# Antibody loops against rabbit cystatin-C

The starting design is an antibody Fv, a pair of heavy and light variable domains, with no reliably predicted position on its target. That target is cystatin-C from the rabbit (Oryctolagus cuniculus), an inhibitor of cysteine proteases.

Target sequence: ARTRQSPRLLGGLEDVDAQEKDVQRALGFAESEYNKGSNDRYHSRALQVVRARRQIVSGVKYYLDVLIGRTTCTKTQTNLANCPFHDQPDLQRKMLCSFEIYSVPWLNKISLLKSDCQNA

Starting design: VH: EVQLVQSGAEVKKPGASVKVSCKASGYTLTSHAMHWVRQAPGQGLEWIGGIVILIDEAKYRRKFQGRVTMTADTSTSTVYMELSSLRSEDTAVYYCTRLYATPTTYYFDYWGQGTLVTVSS VL: DVQVTQSPSSLSASVGDRVTITCRSSQSVSFSNYKNSLSWYLHKPGKAPQLLIYGASTRASGVPDRFSGSGSGTDFTLTISSLQPEDFATYYCLQISSTSTTFGQGTKVEIK

Structure prediction before any mutation:
Amino acid sequence: ARTRQSPRLLGGLEDVDAQEKDVQRALGFAESEYNKGSNDRYHSRALQVVRARRQIVSGVKYYLDVLIGRTTCTKTQTNLANCPFHDQPDLQRKMLCSFEIYSVPWLNKISLLKSDCQNA
Amino acid sequence: EVQLVQSGAEVKKPGASVKVSCKASGYTLTSHAMHWVRQAPGQGLEWIGGIVILIDEAKYRRKFQGRVTMTADTSTSTVYMELSSLRSEDTAVYYCTRLYATPTTYYFDYWGQGTLVTVSS
Amino acid sequence: DVQVTQSPSSLSASVGDRVTITCRSSQSVSFSNYKNSLSWYLHKPGKAPQLLIYGASTRASGVPDRFSGSGSGTDFTLTISSLQPEDFATYYCLQISSTSTTFGQGTKVEIK
Repeated sequence: ARTRQSPRLLGGLEDVDAQEKDVQRALGFAESEYNKGSNDRYHSRALQVVRARRQIVSGVKYYLDVLIGRTTCTKTQTNLANCPFHDQPDLQRKMLCSFEIYSVPWLNKISLLKSDCQNA
Repeated sequence: EVQLVQSGAEVKKPGASVKVSCKASGYTLTSHAMHWVRQAPGQGLEWIGGIVILIDEAKYRRKFQGRVTMTADTSTSTVYMELSSLRSEDTAVYYCTRLYATPTTYYFDYWGQGTLVTVSS
Repeated sequence: DVQVTQSPSSLSASVGDRVTITCRSSQSVSFSNYKNSLSWYLHKPGKAPQLLIYGASTRASGVPDRFSGSGSGTDFTLTISSLQPEDFATYYCLQISSTSTTFGQGTKVEIK
């Protein structure tokens, strides 16, 4: 089967599959940072990755557009990755967030550069 | 074309400091980390440290910790390495080099021409 | 700290010879998606180092096909299949990981 691969332009933004392992790690970091900054007693996690892009810049910058949903678990519970989402209208909360995450593996560093969220 | 152009040779006395510059052209300075490598007479290449200019964060080899500082000036596209408390064994040619990073590997793709720093009484 | 040892430290060879240089690290440097962040450089007196091989086995642009790299984990090899007069130089491997960035001590190749 013929596969067309665009040349990977260094320094250029590239749309990527959200299921790639590095993107999933960046998403996990973004979720963690969202919950740290949130005043909500409930834990939130990604409902949907709307768009994922990355840029190779001495490390990897990720641009993640994510629909964040409130779960039924509080932040102090264990096993938060599998918490169901609130589905009742008066408890549902969805946020559309744009995250910029910079991973520098040779520094063993990952940073949240930018986070903008709005009610969905 | 990417170019890294370093400042000229320096002669210093023990205990002094030296600040070597590396002017980058042909790319946006913040898109790559810059590293510094030296070679003393009769010795091999020795990594000193590197700076991620985008986040202004550096990592240094342990033996240089406390004596080396790396900085960048994005307005002039220039990276600096300052080495203090100089000793005679710091006599070397100092290179700046650009770190190329992919999702799976790292390497140094472009190098400055080198700066001889001589430390003598 | 990861130690990186090249073998041999020096060698003398004739034009046309096959030359093999090894690079051995004290620990594997693979982590996450970063497998074999090992690269090879050529260095001549009075000149900046020049990249030959990255990712253990990929030739850099413009590098003649007589140069090849192989290996993984802790053991890596640079091979020059038919040595040319311009290949007189010192060769270095470089290993980059999240904990260290380390050159081998170098291999001086002298053309007889």

All structures and outcomes here come from computational prediction of the interface, not from measurement. The prefixes H: and L: mark the binder's heavy and light chains, each numbered sequentially, and unprefixed residues belong to the target. Each candidate is built on and compared with the incumbent, the best design so far.

## The heavy and light chain loops

What does H:p.Ile55Leu + L:p.Ser32Ile do? The sites lie in the binding loops CDR-H2 and CDR-L1, with no assignable contacts. The pair is predicted to impair binding. One mutation moves a branch point and the other replaces a hydroxyl with hydrocarbon, but the placement is too uncertain to show why this costs anything.

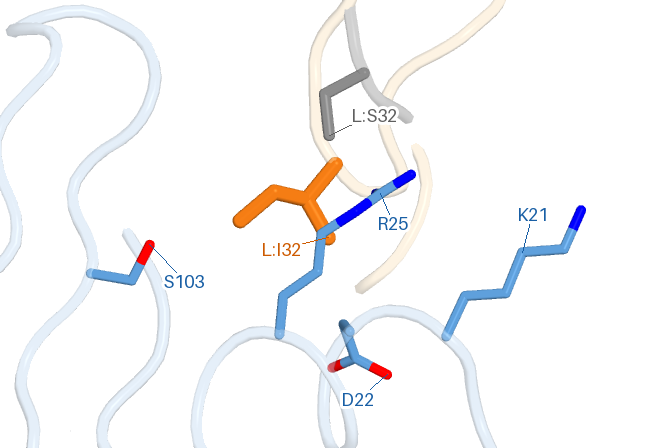
L:p.Ser32Ile is shown with Lys21, Asp22 and Arg25, the old side chain gray, the new one orange and target residues blue. Only one of the repeated predictions is pictured each time, with dashes for its possible hydrogen bonds; only those that persist from model to model count as bonds in the text.

How does H:p.Leu54Ile + H:p.Pro103Ser + L:p.Asn33Gly fare? These residues, in CDR-H2, CDR-H3 and CDR-L1, also lack known partners. The candidate underperforms in silico. Removing proline and adding glycine can loosen loops, though without a trustworthy pose that remains conjecture.

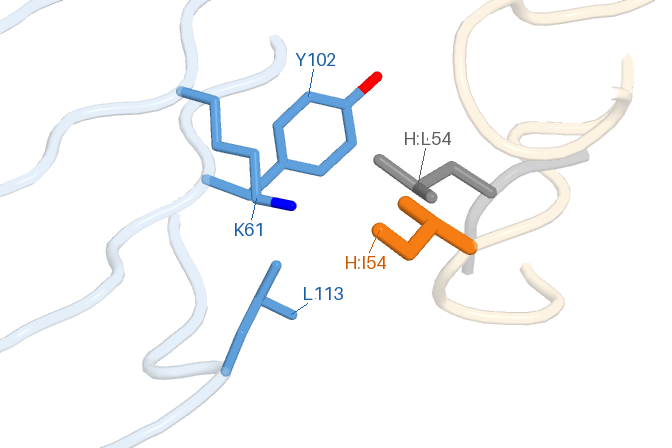
H:p.Leu54Ile appears with Lys61, Tyr102 and Leu113.

What if leucines in CDR-H2 and CDR-H3 change through H:p.Leu54Val + H:p.Leu99Asn? The modelled interaction probably gets weaker. Both mutations remove hydrophobic surface, but no dependable contacts link that to the result.

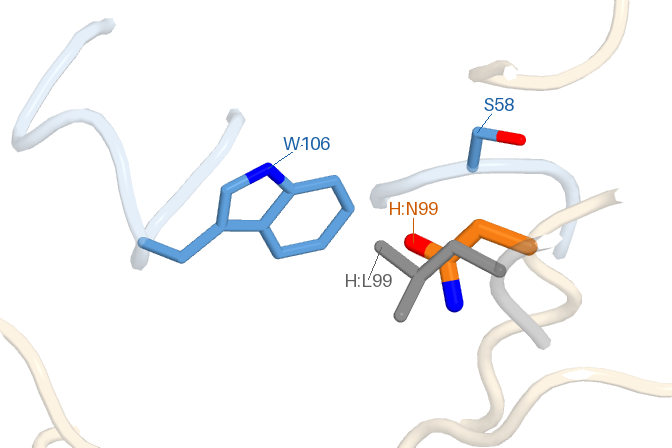
H:p.Leu99Asn appears with Ser58 and Trp106.

And if those loops receive large rings, with H:p.Lys59Trp + H:p.Tyr106Trp? The modelled interface deteriorates. Tryptophan offers a broad packing surface, yet the binder still finds no definite seat, so the cause is unclear.

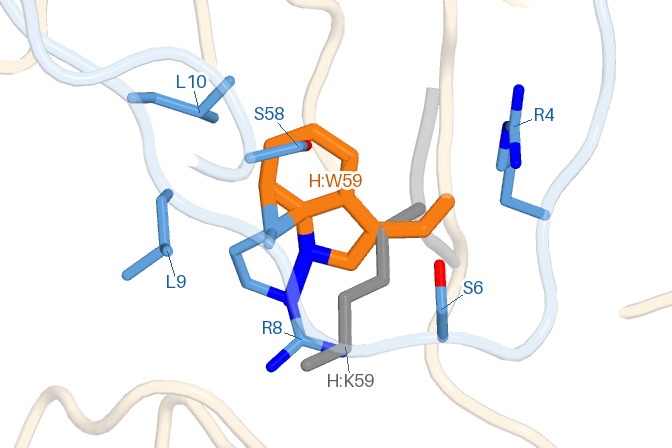
H:p.Lys59Trp appears with Arg8, Leu10 and Ser58, the old binder laid onto the new pose.

What follows from H:p.Tyr106Met + L:p.Ser98Gly, which puts a flexible chain in CDR-H3 and removes a side chain from CDR-L3? Predicted binding is about the same, and the pose stays unresolved.

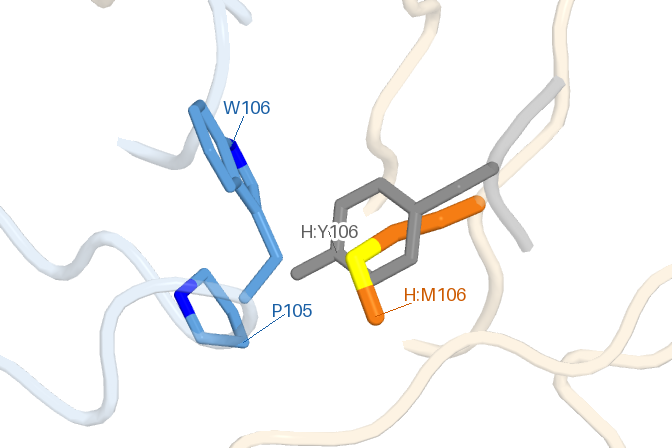
H:p.Tyr106Met appears with Pro105 and Trp106.

## CDR-H1, CDR-H2 and their neighbours

How does H:p.His32Phe + H:p.Leu54Ile + L:p.Ser98Gly compare? It joins a nonpolar ring in CDR-H1 to two mutations seen earlier. The candidate performs much like the incumbent in silico, again with no contacts firm enough to interpret.

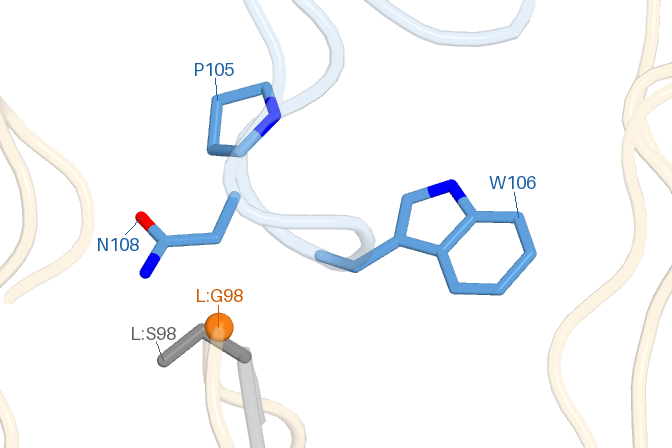
L:p.Ser98Gly appears with Pro105, Trp106 and Asn108.

What comes of H:p.His35Ile + H:p.Val52Ile + H:p.Tyr106Ser? This makes CDR-H1 and CDR-H2 more hydrophobic and takes a ring from CDR-H3. The modelled interaction hardly changes, and its geometry remains uncertain. The starting design is still the incumbent.

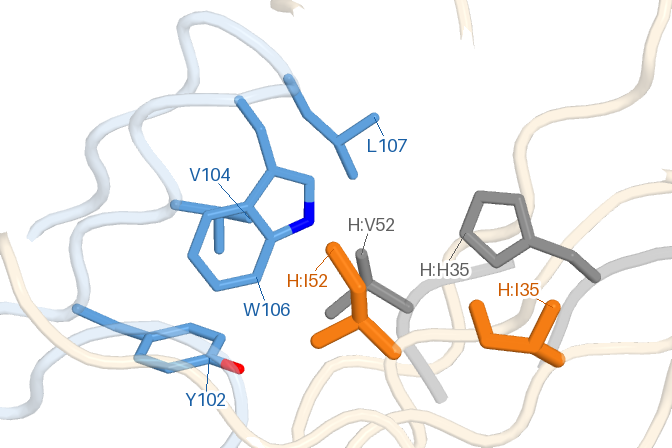
H:p.Val52Ile + H:p.His35Ile appears with Tyr102, Val104, Trp106 and Leu107.

What about H:p.His32Phe + H:p.Val52Asn, where neither old residue has a settled partner? The modelled interface improves greatly, and this candidate becomes the incumbent. A definite pose emerges. H:Phe32 rests against Leu10 while its backbone hydrogen-bonds to Ser58, and H:Asn52 hydrogen-bonds to Tyr102 and the Ser58 backbone. An amide can make these directional links where valine and isoleucine cannot, so it plausibly fixes the orientation. Phenylalanine brought no gain in an earlier combination, but neither mutation is tested alone.

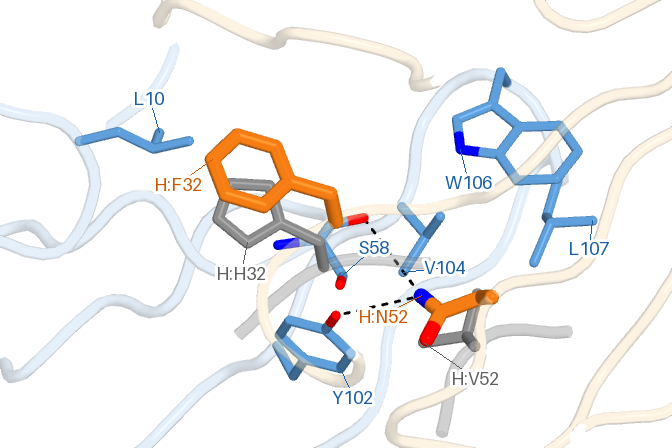
H:p.Val52Asn + H:p.His32Phe appears with Leu10, Ser58, Tyr102 and Trp106.

What is the effect of H:p.Leu54Ile + H:p.Thr105Tyr + L:p.Ser32Ile? H:Leu54 lies against Val57 and Tyr102, H:Thr105 has no consistent partner, and L:Ser32 touches Arg25. Predicted binding is essentially unchanged, so the incumbent stays. H:Ile54 meets Val57 and Ser58, and H:Tyr105 remains unengaged. L:Ile32 touches Asp22 and Pro105, its backbone bonding to Arg25. CDR-H3 gains packing while H:Ser31 loses a bond to Ser58, so gains and losses may cancel.

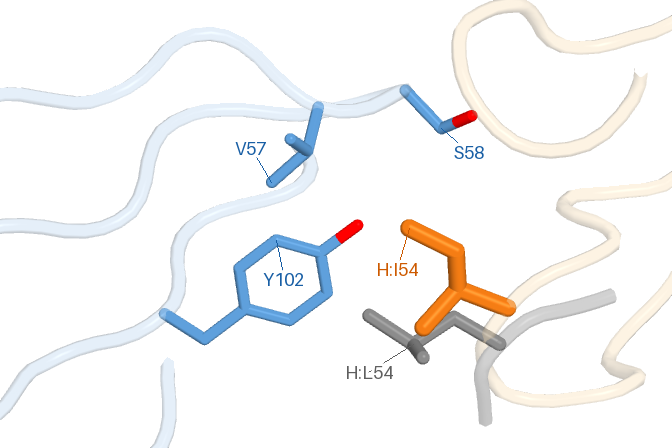
H:p.Leu54Ile appears with Val57, Ser58 and Tyr102.

How do the unbranched chains of H:p.Ile55Met + L:p.Ile96Met perform? H:Ile55 sits against Tyr102 and Lys109, and L:Ile96 in CDR-L3 grazes Trp106. The candidate probably underperforms in silico. H:Met55 keeps the same partners, L:Met96 packs more fully on Trp106, and CDR-H3 gains contacts. However, a backbone bond to Ser58 passes from H:Ser31 to H:Ala33, suggesting a loop shift that extra packing does not repay.

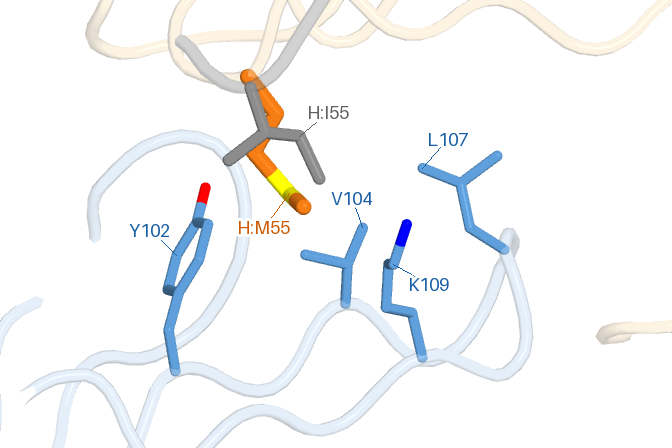
H:p.Ile55Met appears with Tyr102, Val104, Leu107 and Lys109.

What happens with H:p.Asn52Val + H:p.Leu99Ile? H:Asn52 links Ser58 and Tyr102, and H:Leu99 leans on Trp106. The modelled interaction gets far weaker, and the binder can no longer be placed reliably. Valine's side chain cannot hydrogen-bond, which supports the idea of asparagine as an anchor, although the reshaped H:99 side chain may contribute.

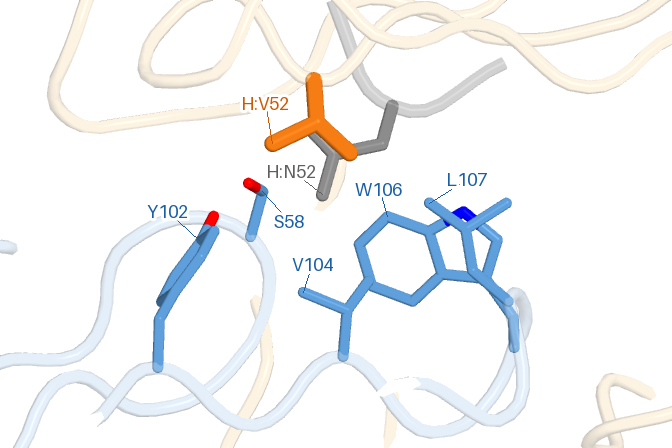
H:p.Asn52Val appears with Ser58, Tyr102, Val104 and Trp106.

Where does H:p.Ser31Met + H:p.Tyr106Met lead? H:Ser31 bonds to Ser58 through its backbone, and H:Tyr106 covers Pro105 and Trp106. The pair is predicted to improve binding and is carried forward. H:Met31 keeps the backbone bonds and adds packing on Val57, while H:Met106 retains the tyrosine's partners. Added hydrophobic contact beside intact hydrogen bonds is a likely reason, though the credit cannot be divided.

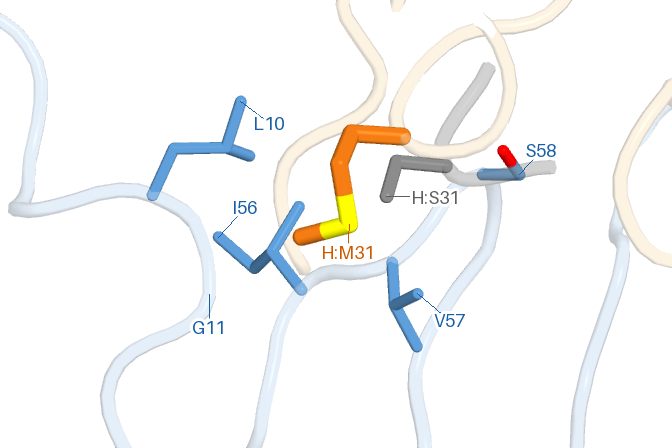
H:p.Ser31Met appears with Leu10, Val57 and Ser58.

What does the hydrophobic reshuffle H:p.Leu54Met + H:p.Ile55Val + H:p.Met106Leu produce? H:Leu54 now only brushes Val57, Ser58 and Tyr102; H:Ile55 contacts Tyr102 and Lys109; H:Met106 contacts Pro105 and Trp106. The modelled interface deteriorates sharply. H:Met54 packs on Val57 and Tyr102, but H:Val55 loses Lys109 and H:Leu106 merely skims Trp106. The backbone from H:Thr30 to H:Phe32 also loses its bonds to the Ser58 side chain, while H:Ala33 gains one. Shorter reach and a displaced CDR-H1 may both matter.

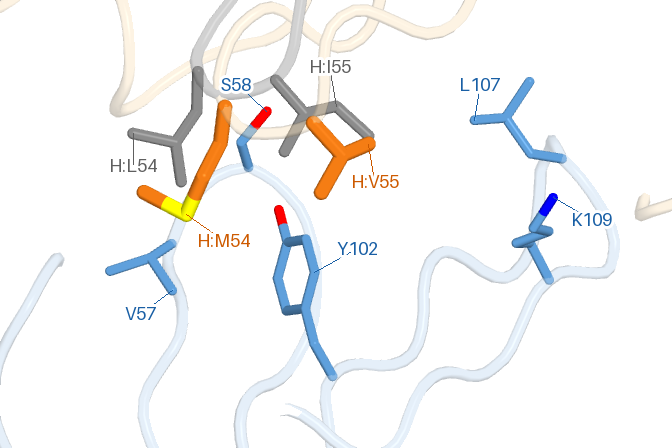
H:p.Ile55Val + H:p.Leu54Met appears with Val57, Ser58, Tyr102 and Lys109.

## Around Trp106 and the target's charged patch

How does H:p.His35Trp + H:p.Ala58Ile + L:p.Lys35His turn out? H:His35 touches Trp106, H:Ala58 just reaches Leu107, and L:Lys35 sits near the similarly charged Lys21. The modelled interaction holds about level, and the mutations are not kept. The larger heavy chain residues find no new partners, and L:His35 has no stable contact. Relief of repulsion may be offset by losses elsewhere, including the bond from H:Lys59 to the Trp106 backbone.

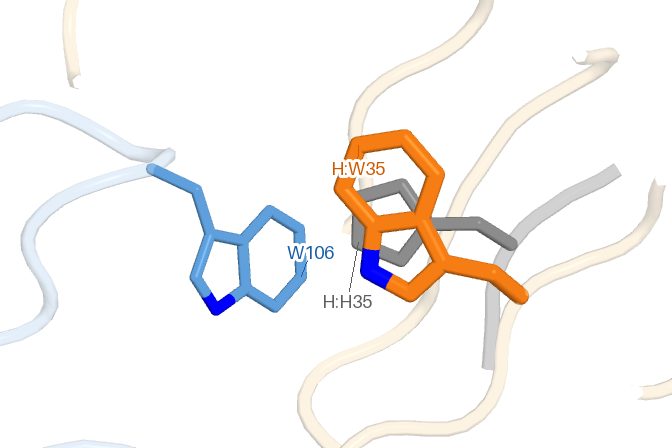
H:p.His35Trp appears with Trp106.

What results from H:p.Phe32Val + H:p.Pro103Glu + L:p.Ser32Gln? H:Phe32 engages Leu10 and Ser58, H:Pro103 lies against Asp22, Arg54 and Ile56, and L:Ser32 touches Arg25. The candidate outperforms the incumbent in silico and replaces it. H:Glu103 forms salt bridges with Arg8 and Arg54, which may outweigh its closeness to the negative Glu20. H:Val32 preserves the phenylalanine's contacts, so a ring seems unnecessary there. L:Gln32 keeps Arg25 and adds a backbone bond to Lys21. Any of the three may contribute.

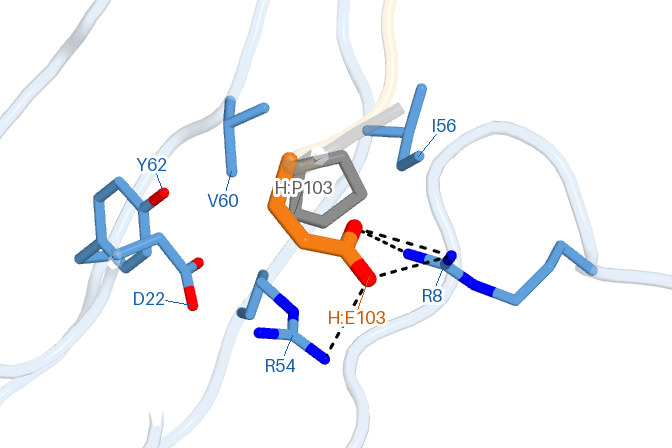
H:p.Pro103Glu appears with Arg8, Asp22, Arg54 and Ile56.

What do the more polar residues of H:p.Met31Gln + H:p.Val32Thr + L:p.Gln32Asp bring? Both old heavy chain residues touch Leu10 and bond to Ser58, H:Met31 also meets Val57, and L:Gln32 engages Lys21 and Arg25. The set is predicted to impair binding severely. L:Asp32 gains a salt bridge to Arg25 but drops the Lys21 bond. H:Gln31 and H:Thr32 still reach Leu10, yet Val57 packing and much of the bonding to Ser58 disappear, including that from H:Asn52. Nonpolar side chains probably seat CDR-H1 better.

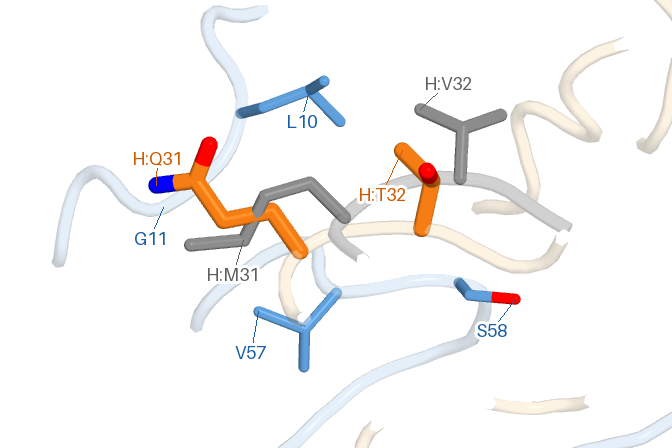
H:p.Met31Gln + H:p.Val32Thr appears with Leu10, Gly11, Val57 and Ser58.

How does the interface respond to H:p.Lys59Val + H:p.Met106Phe? H:Lys59 lies along Trp106 and Leu107 and bonds to the Trp106 backbone, while H:Met106 rests on Pro105 and Trp106. The modelled interaction gets weaker. Both replacements keep their packing partners, but valine cannot supply lysine's hydrogen bond. That loss is a plausible cause, though the stiffer phenylalanine may share responsibility.

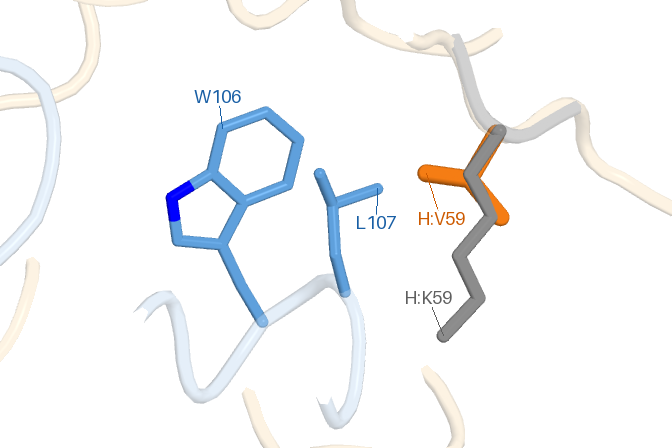
H:p.Lys59Val appears with Trp106 and Leu107.

What if charges are rearranged by H:p.Val32Glu + H:p.Glu103Ala + L:p.Asn33Arg? H:Val32 touches Leu10, H:Glu103 pairs with Arg8 and Arg54, and L:Asn33 lies against Lys21 and Asp22. The candidate underperforms in silico by a wide margin. H:Glu32 bridges to Arg8 but leaves Leu10, and H:Ala103 only grazes Arg4 and Ile56. L:Arg33 bridges to Glu20 and Asp22 but approaches the positive Arg54. The new ion pairs apparently cannot offset the lost ones and the disturbed bonding between CDR-H1 and Ser58.

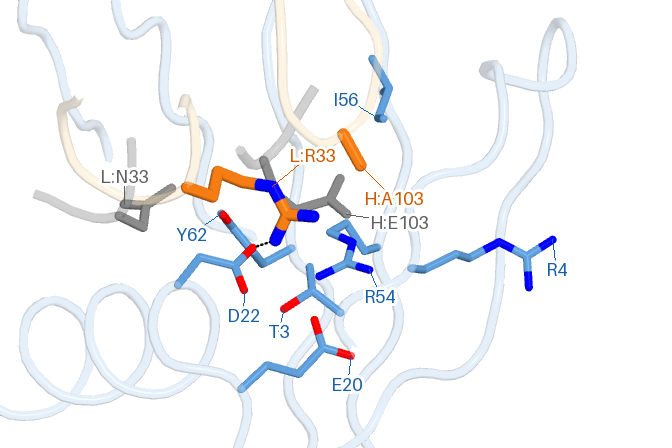
L:p.Asn33Arg + H:p.Glu103Ala appears with Arg4, Glu20, Asp22, Arg54 and Ile56.

How does that arginine behave in H:p.Tyr27Met + L:p.Asn33Arg? H:Tyr27 in CDR-H1 lightly touches Leu10, and L:Asn33 contacts Lys21 and Asp22. The modelled interface deteriorates greatly. H:Met27 has no lasting contact, and L:Arg33 sits near the positive Arg25 without a salt bridge. H:Val32 leaves Leu10, and bonding to Ser58 again shifts toward H:Ala33. Repulsion, or loss of a tyrosine that supports the loop, could be responsible.

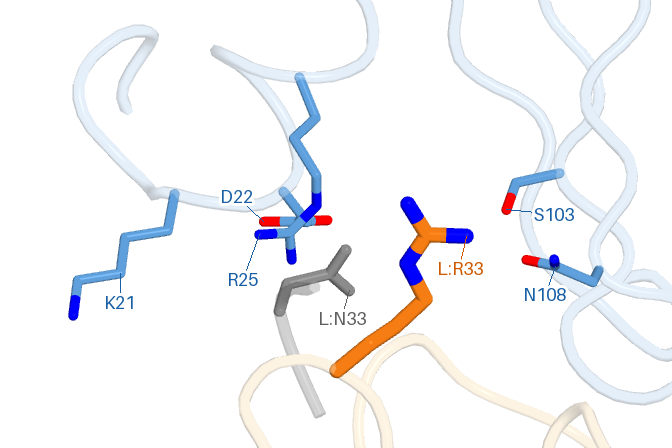
L:p.Asn33Arg appears with Lys21, Asp22 and Arg25.

## The whole interface

The best design is the incumbent carrying H:p.Ser31Met + H:p.His32Val + H:p.Val52Asn + H:p.Pro103Glu + H:p.Tyr106Met + L:p.Ser32Gln. It far outperforms the start in silico and has a confidently predicted interface.

Final design: VH: EVQLVQSGAEVKKPGASVKVSCKASGYTLTMVAMHWVRQAPGQGLEWIGGINILIDEAKYRRKFQGRVTMTADTSTSTVYMELSSLRSEDTAVYYCTRLYATETTMYFDYWGQGTLVTVSS VL: DVQVTQSPSSLSASVGDRVTITCRSSQSVSFQNYKNSLSWYLHKPGKAPQLLIYGASTRASGVPDRFSGSGSGTDFTLTISSLQPEDFATYYCLQISSTSTTFGQGTKVEIK

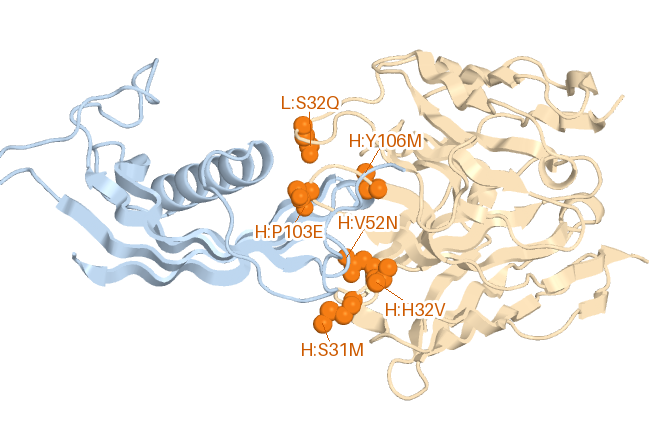
The final complex shows the target in pale blue, the binder in pale orange and side chains that differ from the start as orange spheres.

The predictions favor a binder anchored at Ser58, with asparagine at H:52 linking that residue's backbone to Tyr102, and the backbone of H:30 to H:32 holding its side chain. Nonpolar residues at H:31 and H:32 suit neighbouring Leu10 and Val57.

Around Pro105 and Trp106, they favor packing from H:Leu99, a flexible H:Met106 and the rings of L:Phe31 and L:Tyr34, with H:Lys59 donating a hydrogen bond. H:Ile55 and H:Glu57 engage nearby Lys109. At the charged patch, they favor glutamate at H:103 facing Arg8 and Arg54, and neutral amides at L:32 and L:33, where target charges are mixed.

Because the mutations come in groups, these preferences are inferences. The predictions argue against valine at H:52, polar replacements at H:31 and H:32, shorter side chains at H:55 and H:59, and arginine at L:33. Above all, they favor preserving the hydrogen bonds around Ser58 over gaining packing or salt bridges at their expense.